# A nanobody against a TonB C-terminal domain

The target is a TonB C-terminal domain-containing protein from a Verrucomicrobiota bacterium, and the sequence used here may be a single domain of it. The binding site is mostly helical, mixing charged and polar side chains with hydrophobic patches, and has a short stretch of strand and loop along one side.

Target sequence: MSGNITNRGISSVNALGTPLGRYEKILKDSIGSRWYSYVDQKRDLISIGTLQLRFDVDRSGRVKNLKITENTSNESFANICVQSVLESQLPPIPDDLANTLPTEGLEIEGMNFIIYPN

The binder is a nanobody (VHH) of 122 residues. Its starting sequence is: QVQLQESGGGLVQAGDSLRLSCTTSGSTFGFIAIGWFRQAPGEEREFGASISSDGSTKYADSVKGRFTISRDNAKNTVYLQMNSLKAEDTAVYYCAAIYGSASSNERDYDYWGQGTQVTVSS

The two are predicted to dock like this:
């Protein structure tokens, strides 16, 4: 069983050349570190599928307004994904990015958590 | 990150009622689901009841109709009301927590209390 995390809206070309792209990579790596650990621990409890989350990240790095927008896997998978996001310690949004964002911070429109068939 | 404290255990007679409490600490109680599990001497830990963050409940067949689980979000507390207690309800009762949906499978829960003893004499 293998899996991946993807963010909606990140270009594969030059994503790390922008403040947004760099912060989204930090986000993905921090959340992913926890997510892969939970997937490894609980692999016999989770099924193949995709789950999509949306959430906001405020300037201090706190997650707000978290919602599951799609889930084709089971409840154990959903719990792992939600827990990975809520337990991540995200850094504050850097000023060069924060100054370009709305008051509510950075919207993550669709972060996908995917478990593939072998 | 989530700390749990059970209370309300004790010694009672068969037919009595008892209410257990599970108080959580942390700023995210609104995402917390709670399960109650119990373990009798020499037995495997077994599911009793659970409540999701939205208030949805599940019960093991052995306690259905006798136990009621509820939550008070203002107090970050989940209650297990145990009525018509029987000798076979004697066990250490554990509350357990996870972010997301409640489950009857103890392996889904990542945070556990230390347990409270319930003893039902005949």

Numbering runs sequentially along each chain and follows no antibody scheme. All structures and effects on binding here are computed estimates, not measurements.

At the start, CDR3 supplies most of the interface. Binder I98 and S101 meet target N79, and binder Y99 lies against target Q83, L86 and E87. Further along the loop, R107 forms a salt bridge with target D44, D108 and D110 engage target K42, and Y111 hydrogen-bonds to target E87. From CDR1, F31 rests on target L86.

Each step makes one or more substitutions in the current lead, the best design so far, and is judged against it.

## The CDR3 segment facing E75 and N79, and CDR1

Step 1 makes S101D/A102R, and predicted affinity goes down. In the starting design, binder S101 sits against target E75 and hydrogen-bonds through its backbone to target N79, while binder A102 only grazes E75. The variant has no reliable placement on the target, so its contacts cannot be read. An arginine might suit the acidic E75 and an aspartate might repel it, but this pair cannot separate those effects.

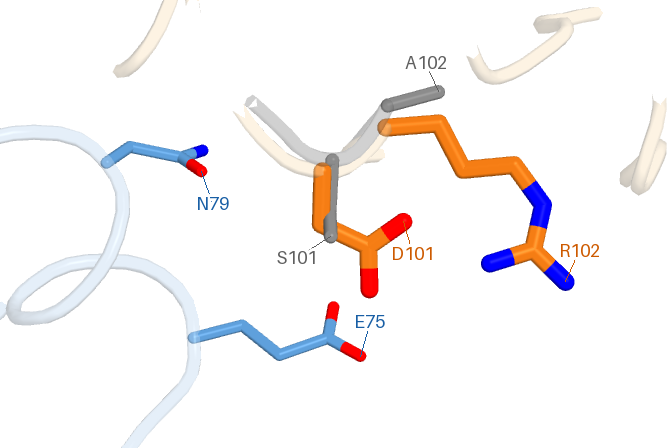
S101D/A102R is laid onto the earlier pose near target E75 and N79, with old side chains gray, new ones orange and target residues blue. The close-ups each come from a single predicted structure, whose polar contacts are dashed; some don't hold up in repeat predictions, and the text doesn't count them.

In step 2 it is S101D alone that is evaluated, and the result is a predicted looser binder than the current lead. Again no dependable pose emerges, so the aspartate is enough to do harm. A likely reason is that it replaces a small, neutral side chain with a negative charge right beside target E75.

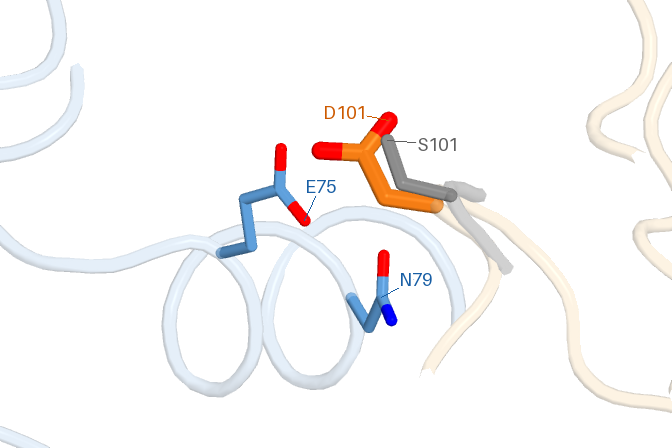
S101D is overlaid on the earlier pose, beside target E75 and N79.

Step 3, F31D/S101D, leaves the nanobody a weaker binder in the prediction. The ring of binder F31, which covered target L86, gives way to a charged group poorly suited to a leucine surface. The binding geometry is uncertain, however, and since S101D is harmful by itself, no separate cost can be assigned to F31D.

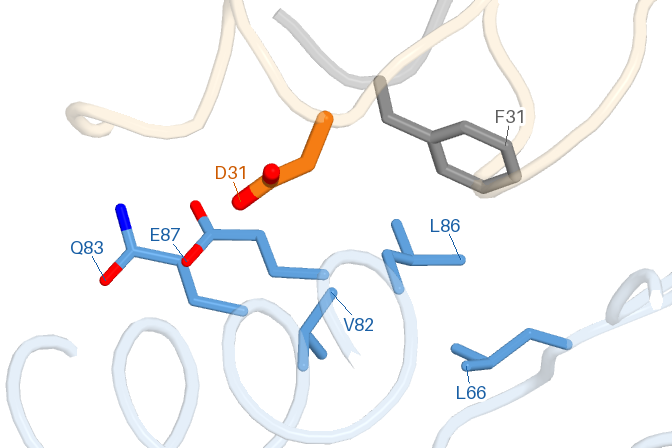
F31D is shown with target L66, V82, Q83, L86 and E87.

In step 4, F31L/S101D renders the binder less sticky toward the target, as modelled. Leucine keeps position 31 hydrophobic and could in principle still cover target L86, but this variant also lacks a trustworthy pose. We learn only that it does not rescue S101D, and the starting design remains the current lead.

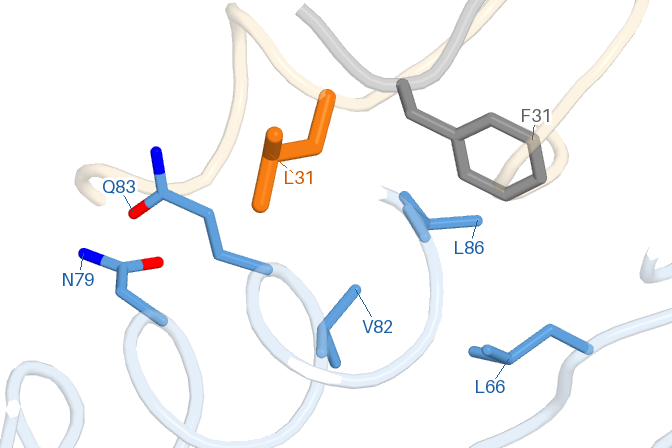
F31L is shown among target L66, N79, V82, Q83 and L86.

Step 5 makes G100N/N105W, and predicted affinity goes up. Binder G100 hardly reached target N79, whereas the new asparagine hydrogen-bonds to it and lies against both N79 and V82. An amide suits this spot because it can donate and accept hydrogen bonds without adding charge. At position 105, the old asparagine brushed target L45 and the tryptophan makes no consistent contact. Binder F31 also gains contact with target L66.

The contacts point toward N100, but neither substitution is tested alone. Both are carried forward in the new current lead.

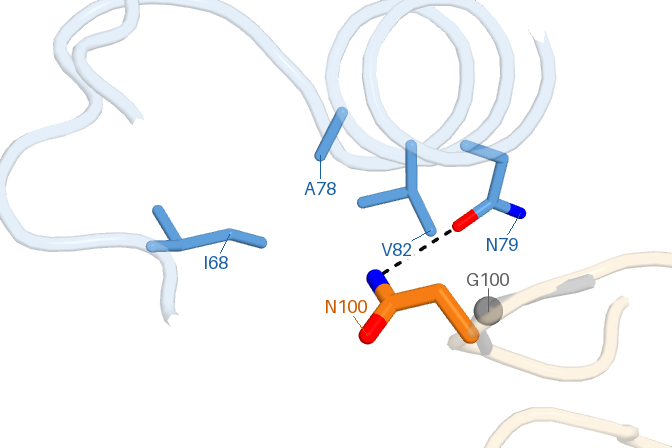
G100N is shown with target I68, A78, N79 and V82.

## CDR3 between K42 and N79

In step 6 it is S101D/D108Q that is evaluated, and the binder is predicted to be far looser than the current lead. In the lead, binder D108 hydrogen-bonds to target S76 and, through its backbone, to target K42, while the S101 backbone holds target N79. The variant cannot be placed with any certainty. S101D is already suspect, so the part played by glutamine stays open.

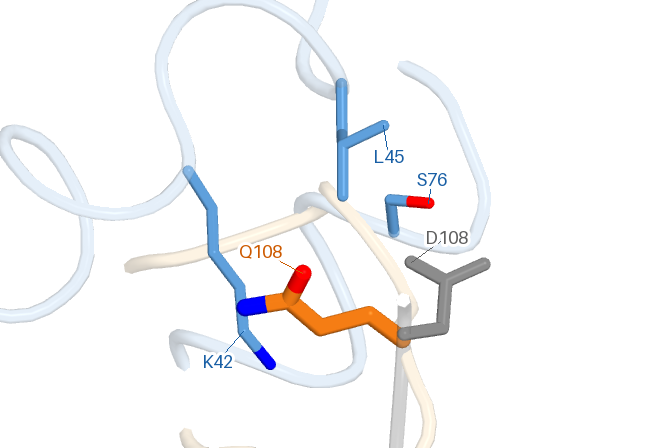
D108Q is laid onto the earlier pose, next to target K42, L45 and S76.

Step 7, I98L, leaves a much weaker predicted binder. Binder I98 rests against target N79, and with leucine there is no convincing pose. The two residues have the same size and similar hydrophobicity, but isoleucine branches at the β-carbon and leucine one carbon further out. That suggests this position is sensitive to shape, either against the target or in supporting the loop.

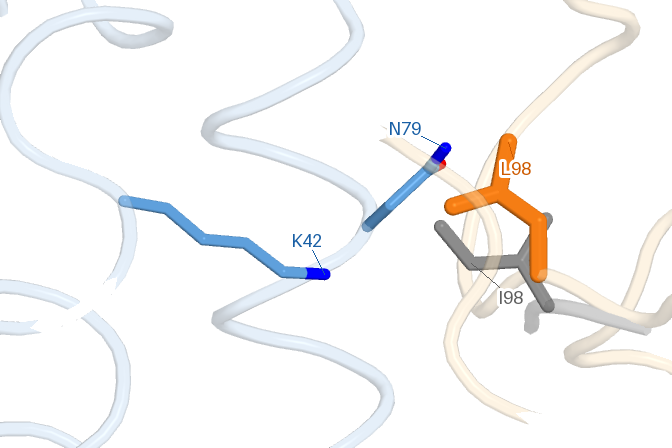
I98L is superimposed on the earlier pose, with target K42 and N79.

In step 8, S101D, now in the G100N/N105W background, renders the binder far less sticky in the model. The serine's backbone bond to target N79 gives way to an unresolved interface. The added contacts of binder N100 evidently do not compensate, which again fits repulsion between the aspartate and target E75.

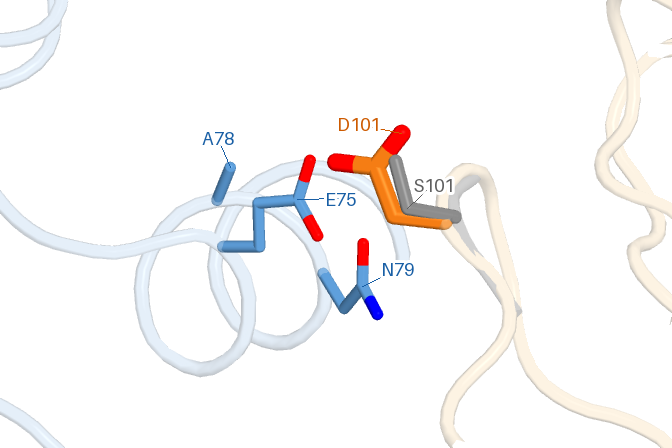
S101D is placed on the earlier pose, near target E75, A78 and N79.

Step 9 makes N100G/D108Q, and predicted affinity drops sharply. Returning to glycine removes the binder amide that met target N79 and V82, while glutamine alters the residue that held target K42 and S76. No reliable pose remains. Either change could be responsible, so this does not establish the worth of N100 alone.

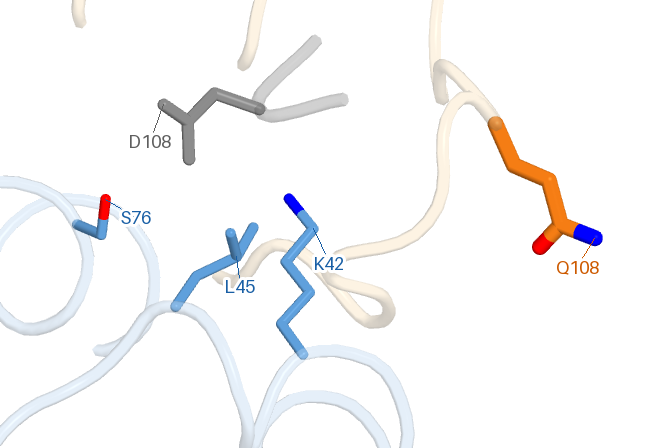
D108Q is overlaid on the earlier pose, with target K42, L45 and S76.

In step 10 it is I98V that is evaluated, and the binder is predicted to be tighter than the current lead. Valine keeps the contact that isoleucine had with target N79, and elsewhere binder D110 loses its hydrogen bond to target Q83, so the contacts do not explain the gain. Taken with I98L, the result suggests that position 98 prefers a compact, β-branched side chain. V98 joins the current lead.

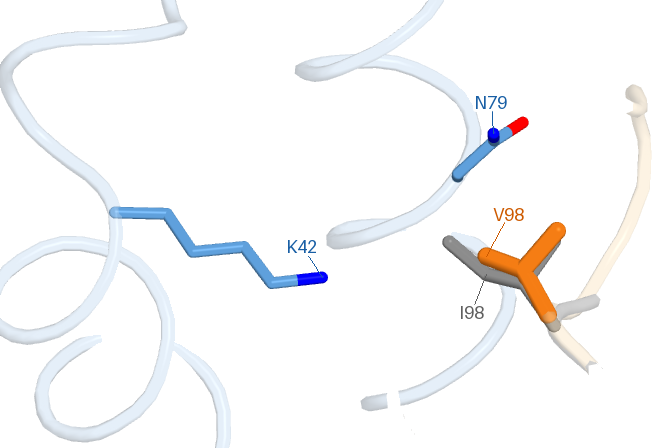
I98V is shown with target K42 and N79.

Step 11, F31V/D108Q, leaves the nanobody a far weaker binder by prediction. Binder F31 had spanned target L66 and L86, a reach that valine probably lacks, and binder D108 had bonded to target K42 and S76. With two separate parts of the interface altered and no dependable pose, the loss cannot be apportioned.

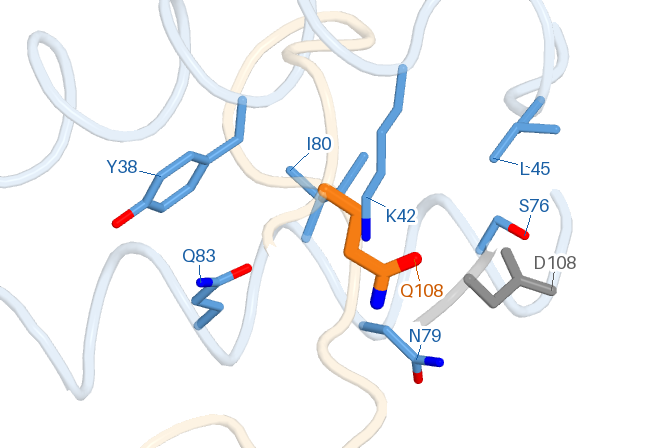
D108Q is laid onto the earlier pose among target Y38, K42, L45, S76, N79, I80 and Q83.

In step 12, S101M/D110P renders the binder stickier toward the target in the prediction. Binder M101 keeps the backbone hydrogen bond to target N79 and adds side-chain contact with E75, which serine had stopped making in the lead. Methionine is uncharged and flexible, so it can plausibly lie along the glutamate's methylene groups without the repulsion an aspartate would meet.

Meanwhile, binder P110 gives up the aspartate's salt bridge to target K42 and only skims K42 and Q83. That bridge is therefore dispensable in this combination. Proline may help by stiffening the loop, but neither substitution can be credited separately, and both pass into the current lead.

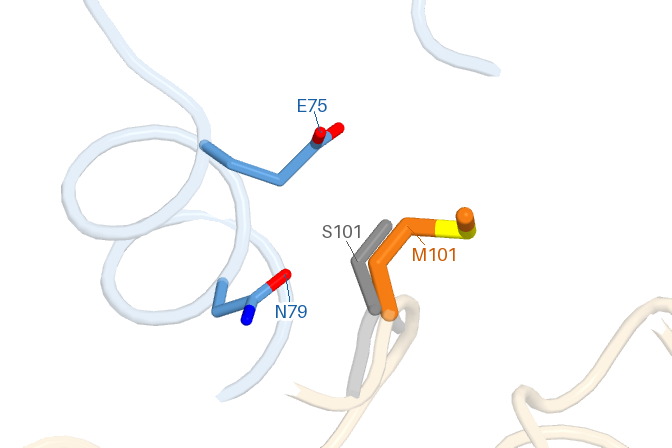
S101M is shown beside target E75 and N79.

## The L86 and E87 patch and the flanks of the site

Step 13 makes Y99F, and predicted affinity goes down. Binder Y99 lies across target V82, Q83, L86 and E87, and by now also hydrogen-bonds to E87. Phenylalanine keeps all of the packing but loses that bond. This is an unusually clean comparison, and it suggests that the hydroxyl is valuable as a donor to the glutamate.

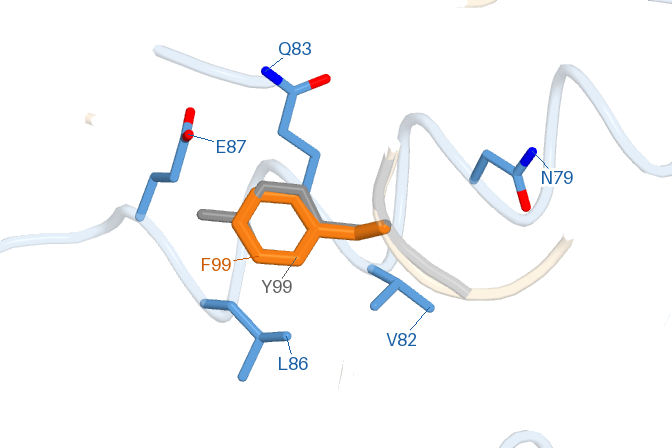
Y99F is shown against target N79, V82, Q83, L86 and E87.

In step 14 it is F31L/D108Q that is evaluated, and the modelled binder is far looser than the current lead. The binder's ring over target L66 and L86 is replaced, as is the aspartate by target K42 and S76, and the pose becomes uncertain. Leucine at position 31 has now appeared twice, each time with another substitution, so its own effect is unknown.

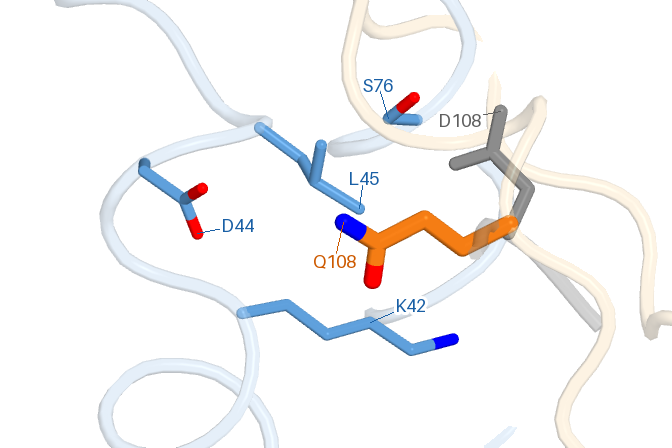
D108Q is superimposed on the earlier pose, near target K42, D44, L45 and S76.

Step 15, D108Q alone, leaves a much weaker predicted binder. This time the contacts can be read: binder Q108 still hydrogen-bonds to target S76, but the backbone bond to target K42 is gone. The longer side chain may displace the loop, and it also removes a negative charge near the lysine. D108Q could thus account for the losses in all the earlier pairs that contained it.

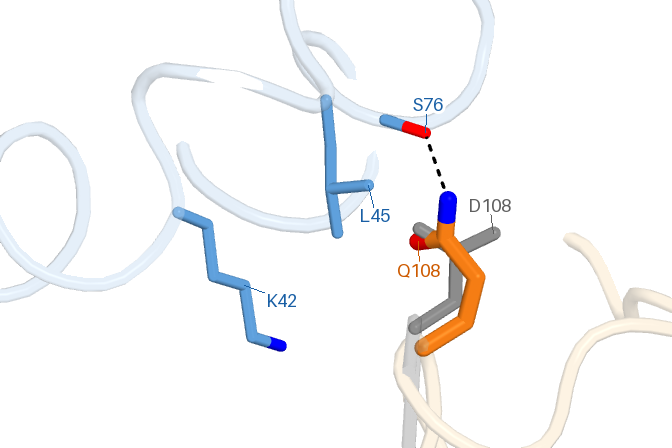
D108Q is shown with target K42, L45 and S76.

In step 16, F31Y renders the binder stickier, as computed. The tyrosine ring covers target L66 and L86 just as phenylalanine did, and the residue adds a hydrogen bond to the backbone of L66. Backbone groups in a loop are often free to take a partner, and a hydroxyl at the ring's tip appears well placed to reach one. Y31 is carried into the current lead.

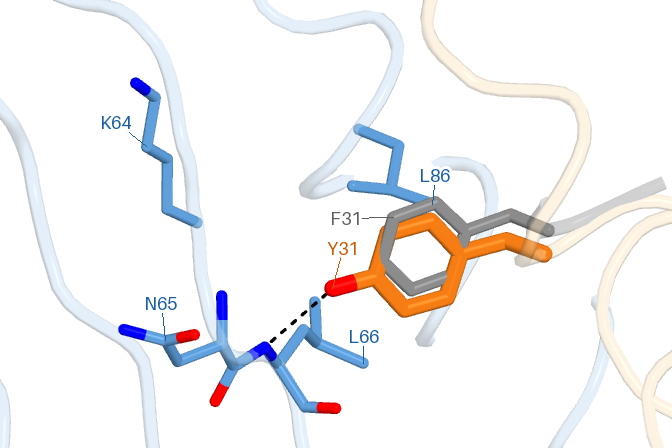
F31Y is shown with target K64, N65, L66 and L86.

Step 17 makes Y111Q, and predicted affinity falls steeply. Binder Y111 both leaned on target E87 and hydrogen-bonded to it, while glutamine keeps no lasting contact with the target. Binder Y99 loses its own bond to E87 as well. Glutamine can form hydrogen bonds, so the ring's reach and rigidity probably matter, perhaps by holding E87 where Y99 can also meet it.

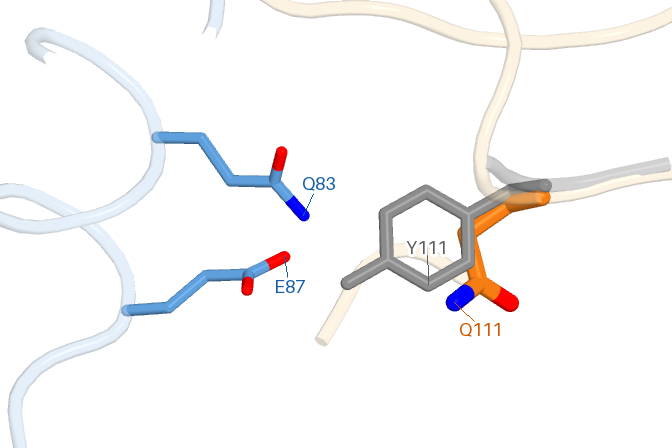
Y111Q is shown near target Q83 and E87.

In step 18 it is Y31S that is evaluated, and the binder is predicted to be far looser than the current lead. Serine loses the bond and the packing at target L66 and scarcely reaches L86. Binder Q1 also loses contact with target E87, as does binder Y99 with target V82. A hydroxyl seems of little use here without the ring that positions it and covers the leucines.

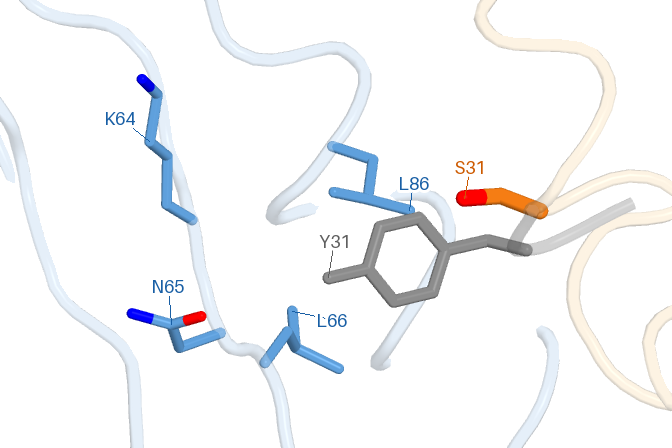
Y31S is shown with target K64, N65, L66 and L86.

## The interface as a whole

The best design overall is the one from step 16, carrying F31Y/I98V/G100N/S101M/N105W/D110P. It is predicted to bind far better than the starting nanobody, and its interface is modelled with confidence. In this complex, binder W105 does lie against target L45, alongside R107.

Final sequence: QVQLQESGGGLVQAGDSLRLSCTTSGSTFGYIAIGWFRQAPGEEREFGASISSDGSTKYADSVKGRFTISRDNAKNTVYLQMNSLKAEDTAVYYCAAVYNMASSWERDYPYWGQGTQVTVSS

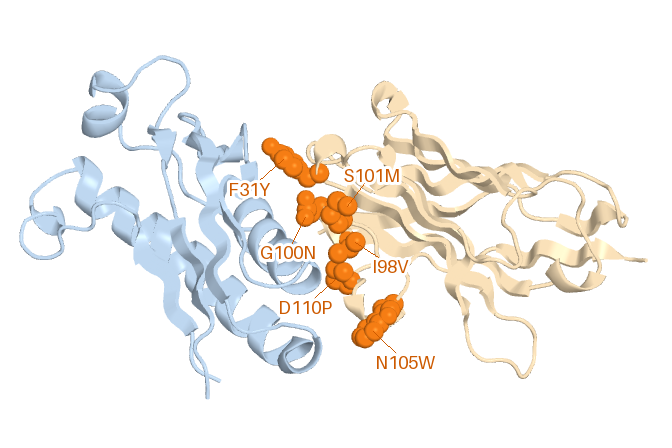
The whole final complex is shown with the target pale blue, the binder pale orange and the side chains that differ from the start as orange spheres.

The predictions favor tyrosines around the target's L66, L86 and E87. Binder position 31 does best with a ring that covers the leucines and a hydroxyl that reaches the L66 backbone, while tyrosines at 99 and 111 combine packing with hydrogen bonds to E87. Serine at 31, phenylalanine at 99 and glutamine at 111 each lower predicted affinity.

Around target N79 and E75, the predictions favor uncharged side chains. Binder position 98 prefers valine to isoleucine and tolerates leucine poorly. Asparagine at 100 and methionine at 101 make plausible contacts, though each was gained with a partner substitution, W105 and P110 respectively. Aspartate at 101, next to E75, is one to avoid.

At target K42 and S76, the predictions favor keeping binder D108, where even glutamine is costly, whereas the salt bridge from position 110 can be given up. The bridge from binder R107 to target D44 is present in both the starting and final designs, but no step tests its importance.